Mutations in a nanobody against a LAGLIDADG protein

The target is a homing endonuclease LAGLIDADG domain-containing protein.

Target sequence: MITEADREDVIWLAGLLEGEGTFDLHRGKYPRVRVAMCDRDVVGRAATLFGSTIRLTLKPAPFQATWHAEISGARAVEIMTAVLPHMGARRSAKIAEVLGRAAMRKETRGSIPGPRLTRPPGLLHSSK

Starting nanobody, numbered sequentially along its chain: QVQLVESGGGLVQPGGSLRLSCAASGFTIKDSIMTWVRQAPGKGPEWIAVIVFDRTFTRTDSTKGRFTISRDNAKNTLYLQMTSLKPEDTALYYCAKGSTDEGLKDYRGPGTQVTVSS

All structures and binding outcomes here are computed predictions, and none comes from an assay.

1. Q: Binder Val50, in CDR2, grazes target Ala96 and Gly100. Does Val50 to Tyr help or hurt? A: It hurts predicted binding badly, and no reliable bound arrangement emerges. The ring is probably too large to fit against this stretch of target helix.

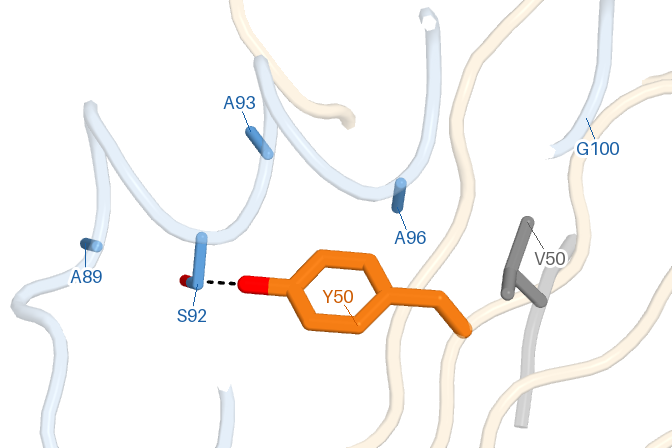
Val50 to Tyr, with the old side chain gray, the new one orange and target residues, including Ala96 and Gly100, blue. Here and below, any dashes link polar atoms that lie close in one sampled model; the text follows the consensus of the predictions, so the two can differ.

2. Q: Binder Val52, in CDR2, rests against target Thr81 and Leu84. Suppose Val52 to Tyr were introduced. What would happen to binding? A: It would probably weaken greatly. The nanobody has no convincing placement, suggesting that this patch has room for valine but not for a ring.

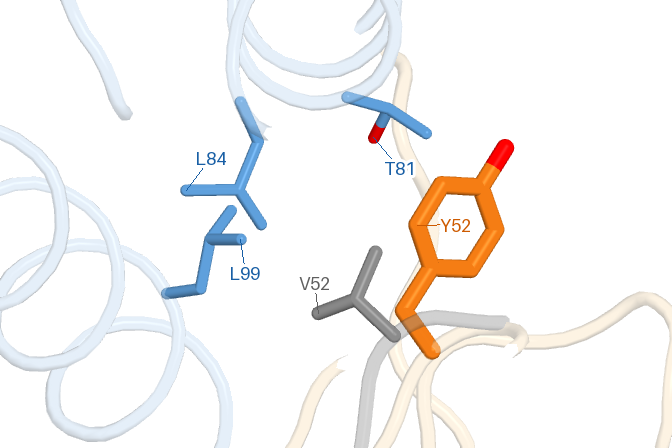
Val52 to Tyr, overlaid on the earlier pose, with target Thr81, Leu84 and Leu99.

3. Q: Binder Ala96, at the base of CDR3, just reaches target Ala103. Is the binder improved by Ala96 to Leu? A: It appears not; predicted binding worsens sharply. The docking becomes uncertain, perhaps because leucine needs more space than the light contact leaves.

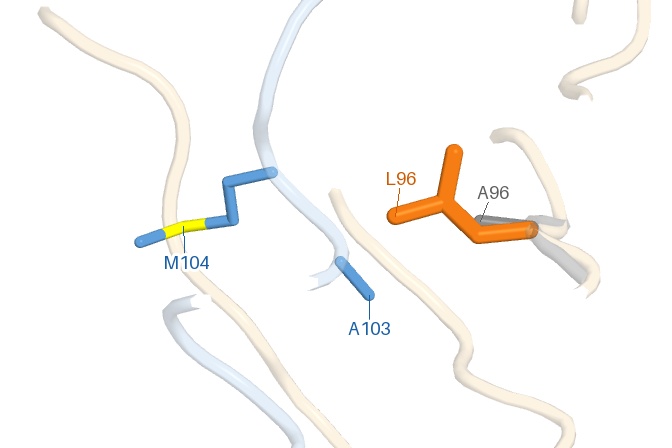
Ala96 to Leu, overlaid on the earlier pose, with target Ala103 and Met104.

4. Q: At the same binder position, beside target Ala103, does Ala96 to Met help or hurt? A: It hurts severely in the prediction, again leaving no dependable complex. Methionine is more flexible than leucine, so their shared bulk is the likelier problem.

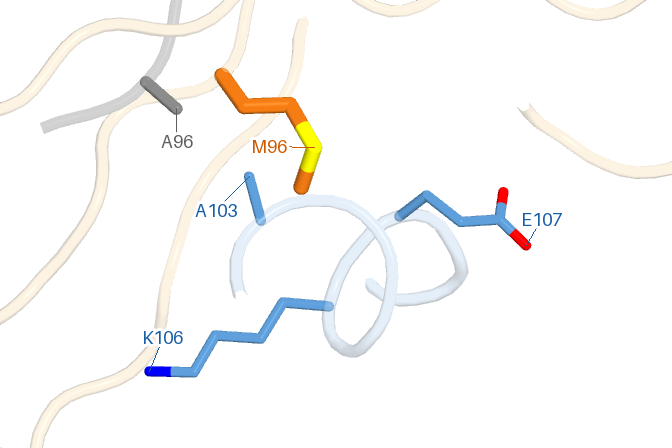
Ala96 to Met, with target Ala103, Lys106 and Glu107.

5. Q: Binder Thr35, in CDR1, sits against target Ala103. What would Thr35 to Met do to binding? A: It would probably weaken it greatly. No trustworthy pose results, and the longer side chain may crowd the target helix.

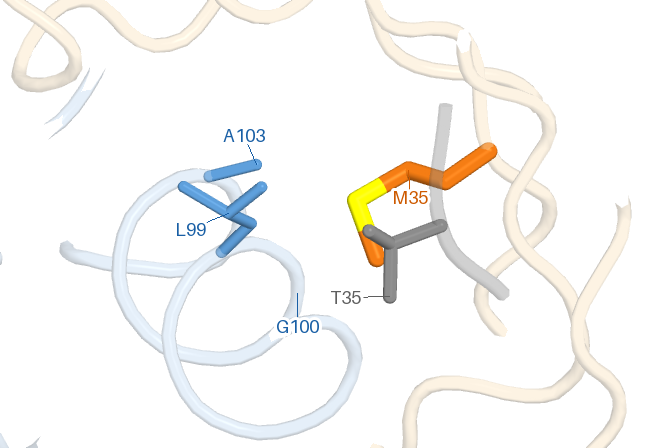
Thr35 to Met, with target Leu99, Gly100 and Ala103.

6. Q: Is the binder improved by Val52 to Glu, at its contact with target Thr81 and Leu84? A: It appears not; computed binding is far worse, with no clear placement. Burying a charge against leucine is likely costly, and glutamate, like tyrosine, is longer and more polar than valine.

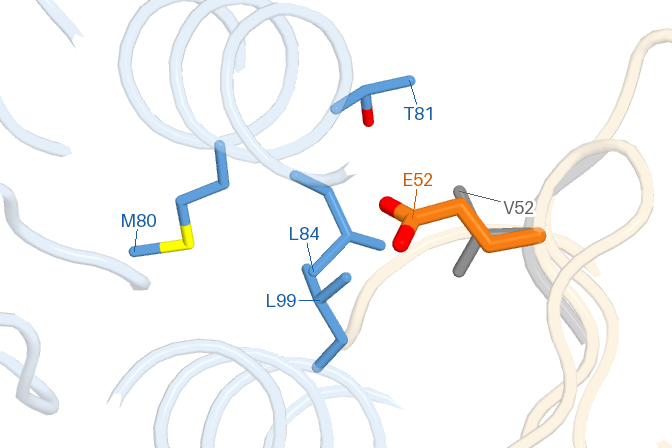
Val52 to Glu, overlaid on the earlier pose, with target Thr81, Leu84 and Leu99.

7. Q: Where the binder's threonine meets target Ala103, does Thr35 to Asn help or hurt? A: It hurts predicted binding heavily, and the pose is unreliable. Asparagine is close to threonine in size, so bulk alone cannot explain both mutations here. Threonine's compact, branched shape may be what fits.

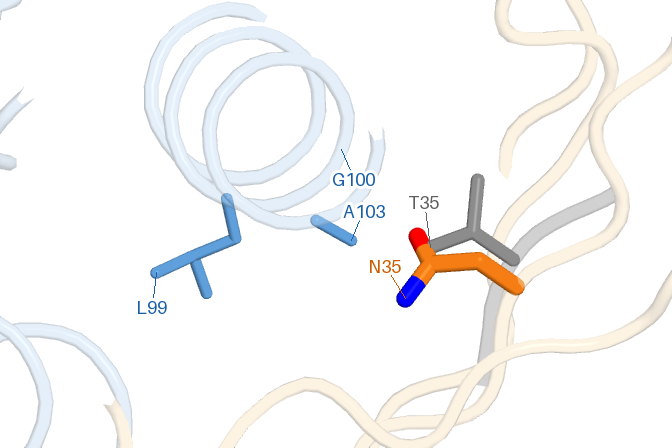
Thr35 to Asn, with target Leu99, Gly100 and Ala103.

8. Q: Binder Leu104, in CDR3, brushes target Arg105. Suppose Leu104 to Phe were introduced. What would happen to binding? A: Probably little change at all. In a shifted pose, the phenylalanine meets target Ala74 and makes a backbone hydrogen bond to target Arg105, while binder Trp47 loses target Ala96. The gains and loss may cancel, and leucine stays.

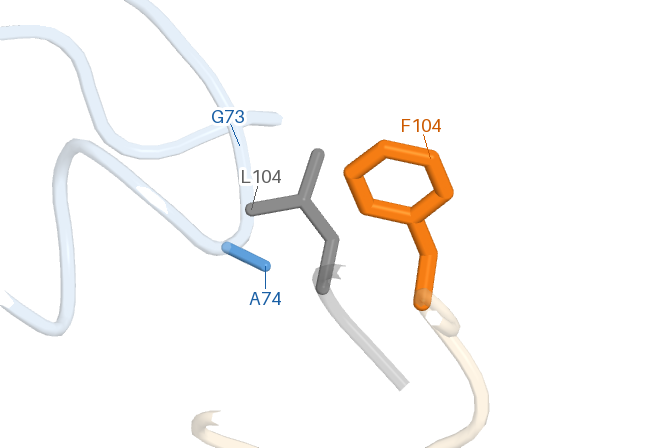
Leu104 to Phe, with target Gly73 and Ala74.

9. Q: Binder Val50 lightly contacts target Ala96 and Gly100. Is the binder improved by Val50 to Ser? A: It appears not; predicted binding falls steeply, with no credible docking. Since both serine and tyrosine fare badly, the position seems to need a modest nonpolar side chain.

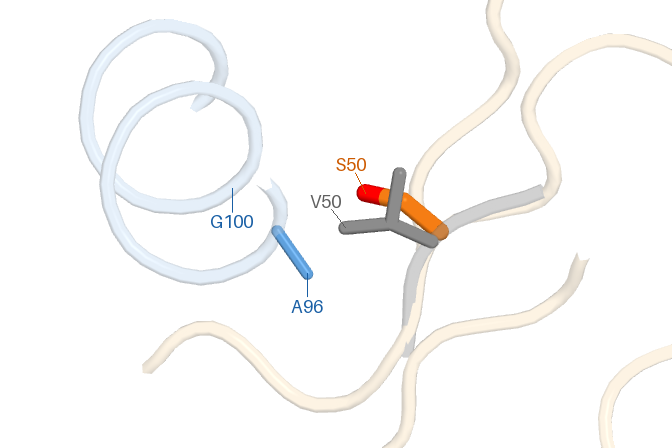
Val50 to Ser, overlaid on the earlier pose, with target Ala96 and Gly100.

10. Q: Binder Asp106, in CDR3, forms a salt bridge with target Arg105. Does Asp106 to Val help or hurt? A: It helps predicted binding greatly, giving the best design so far. The pose shifts and valine settles on target Ala103. Binder Ile33 gains target Thr81, while binder Trp47 loses target Ala96. The salt bridge may not have repaid the cost of stripping water from aspartate. Val106 is carried forward.

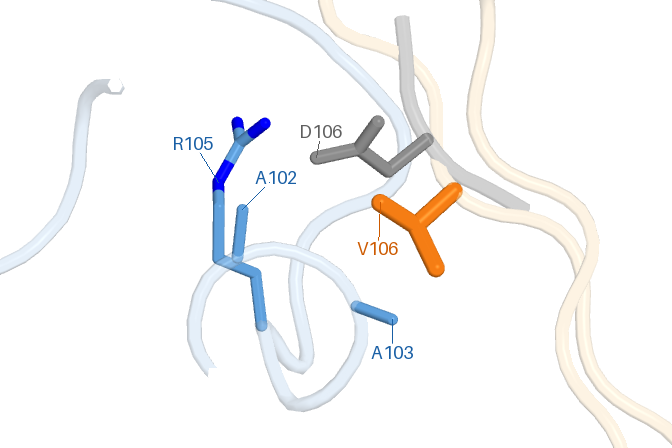
Asp106 to Val, with target Ala102, Ala103 and Arg105.

11. Q: Binder Gly98, in CDR3, has no lasting contact with the target. What would Gly98 to Leu do to binding? A: It would likely improve it. Leucine reaches target Val77, Leu99 and Ala102, and binder Leu104 gains target Pro31. The new side chain seems to cover a hydrophobic patch that glycine leaves open. Leu98 joins Val106 in the best design so far.

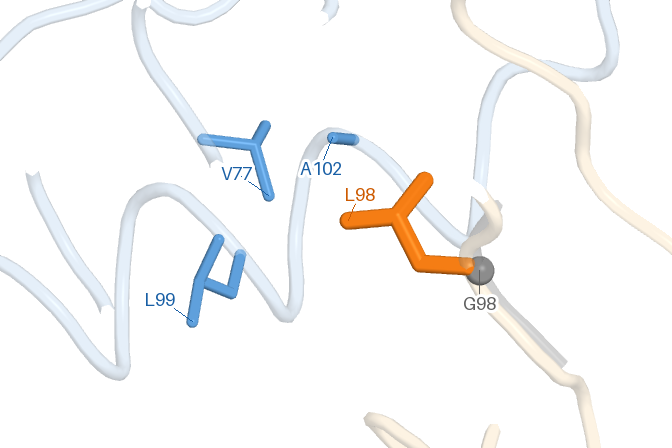
Gly98 to Leu, with target Val77, Leu99 and Ala102.

12. Q: Binder Lys105, in CDR3, lies against target Gly110. Is the binder improved by Lys105 to Leu? A: It appears not; predicted binding hardly changes. Leucine touches target Arg109 instead, apparently trading one loop contact for another of similar worth. Lysine stays.

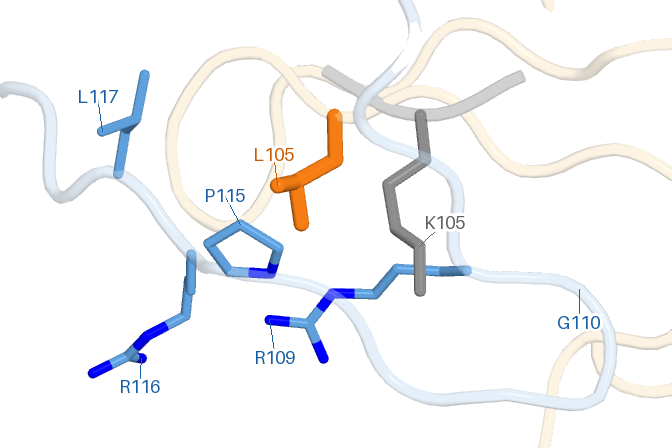
Lys105 to Leu, with target Arg109, Gly110 and Leu117.

13. Q: Binder Thr100, in CDR3, contacts target Ala74, Val77 and Glu78. Does Thr100 to Leu help or hurt? A: Neither, by prediction, so threonine remains. The pose shifts and leucine keeps only target Ala74 and Val77, while binder Leu98 loses target Leu99. Those losses may offset the extra nonpolar surface.

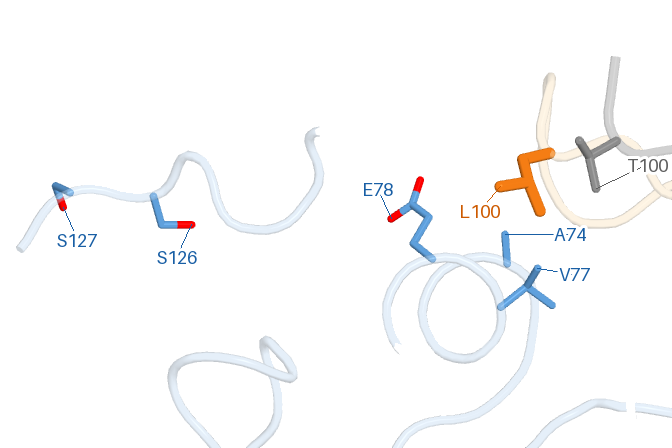
Thr100 to Leu, with target Ala74, Val77 and Glu78.

14. Q: Binder Gly103, in CDR3, skims target Ala74. Suppose Gly103 to Leu were introduced. What would happen to binding? A: Probably very little, and glycine is retained. The new leucine meets target Leu117, and binder Arg55 gains target Leu84. Binder Leu104 gains target Val77 and a backbone hydrogen bond to target Arg105. However, binder Trp47 loses target Arg101, and binder Leu98 loses target Val77 and Leu99. The contacts seem to be redistributed without net benefit.

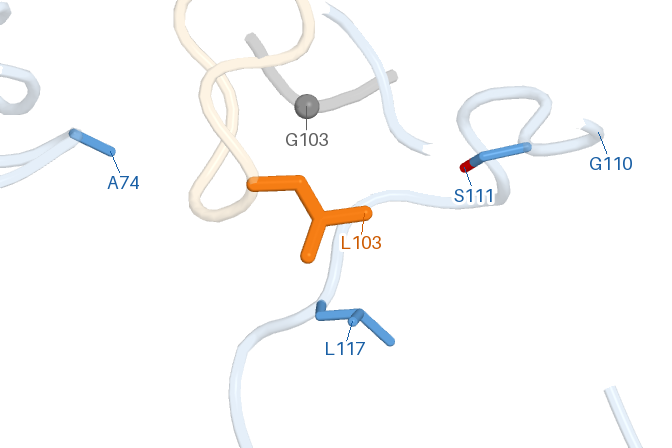
Gly103 to Leu, with target Ala74, Gly110 and Leu117.

15. Q: Binder Asp101, in CDR3, touches target Ser127. Is the binder improved by Asp101 to Tyr? A: It appears not; computed binding is about the same, and aspartate stays. Tyrosine finds no consistent partner, suggesting that this contact with the target's tail matters little.

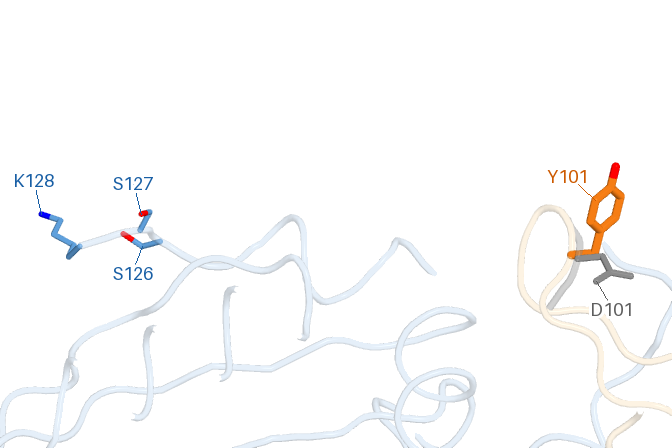
Asp101 to Tyr, with target Ser126, Ser127 and Lys128.

16. Q: Binder Val106 rests on target Ala103. Does Val106 to Ala help or hurt? A: Neither, in the prediction, so valine is kept. In a shifted pose, alanine contacts target Ala103 and Arg105, and its backbone hydrogen-bonds to that of target Thr108. Binder Leu98 gains target Ala103, while binder Trp47 loses target Met104. Since alanine serves about as well, the gain in trial 10 may owe more to removing aspartate than to valine's shape.

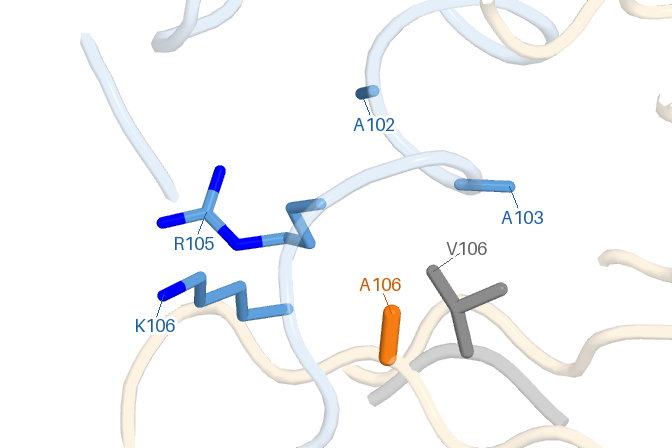
Val106 to Ala, with target Ala102, Ala103 and Arg105.

17. Q: Binder Thr35 still contacts target Ala103. With Leu98 and Val106 now in the binder, what would Thr35 to Met do to binding? A: It would probably weaken it. Methionine keeps the contact, but the pose moves and binder Ile33 loses target Leu99, again suggesting crowding. The setback is smaller than in trial 5, perhaps because the altered CDR3 helps hold the complex together.

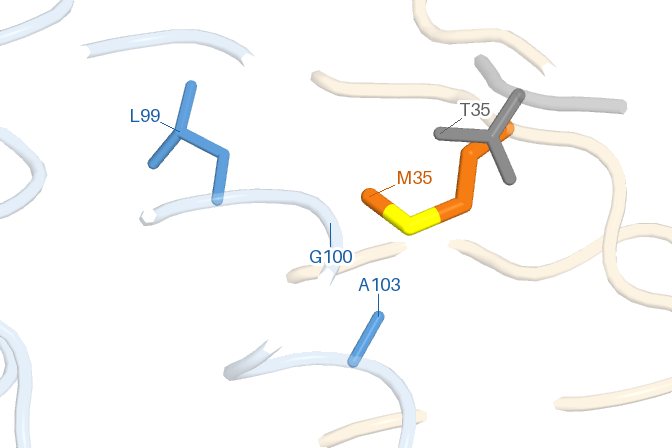
Thr35 to Met, with target Leu99, Gly100 and Ala103.

The best design overall carries Asp106 to Val and Gly98 to Leu. It is predicted to bind far better than the start, and its interface is modelled with confidence.

Final sequence: QVQLVESGGGLVQPGGSLRLSCAASGFTIKDSIMTWVRQAPGKGPEWIAVIVFDRTFTRTDSTKGRFTISRDNAKNTLYLQMTSLKPEDTALYYCAKLSTDEGLKVYRGPGTQVTVSS

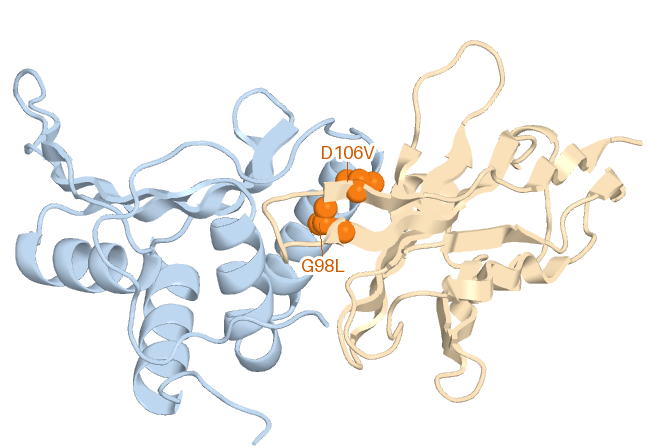
The final complex, with the target pale blue, the binder pale orange and the side chains of binder Leu98 and Val106 as orange spheres.

The predictions favor a binder that lays well-fitted, mostly nonpolar side chains along the target's helices. In CDR3, that means leucine at position 98, against target Val77, Leu99 and Ala102, and a small nonpolar residue, valine or alanine, at 106, against target Ala103. The binder's framework residues Val37, Pro45 and Trp47 gather around target Met104, while binder Ile33, Phe53 and Phe57 cover a surface that includes target Thr81, Leu84 and Leu99, although no trial tests these six positions.

The predictions also favor keeping the binder's compact Thr35, Val50, Val52 and Ala96. They argue against longer side chains at any of these, against serine at 50 or asparagine at 35, and against acidic residues at 52 or 106, even though aspartate at 106 offers a salt bridge. The large hydrophobic residues tried at binder positions 100, 101, 103, 104 and 105 change the contacts with no expected gain in binding.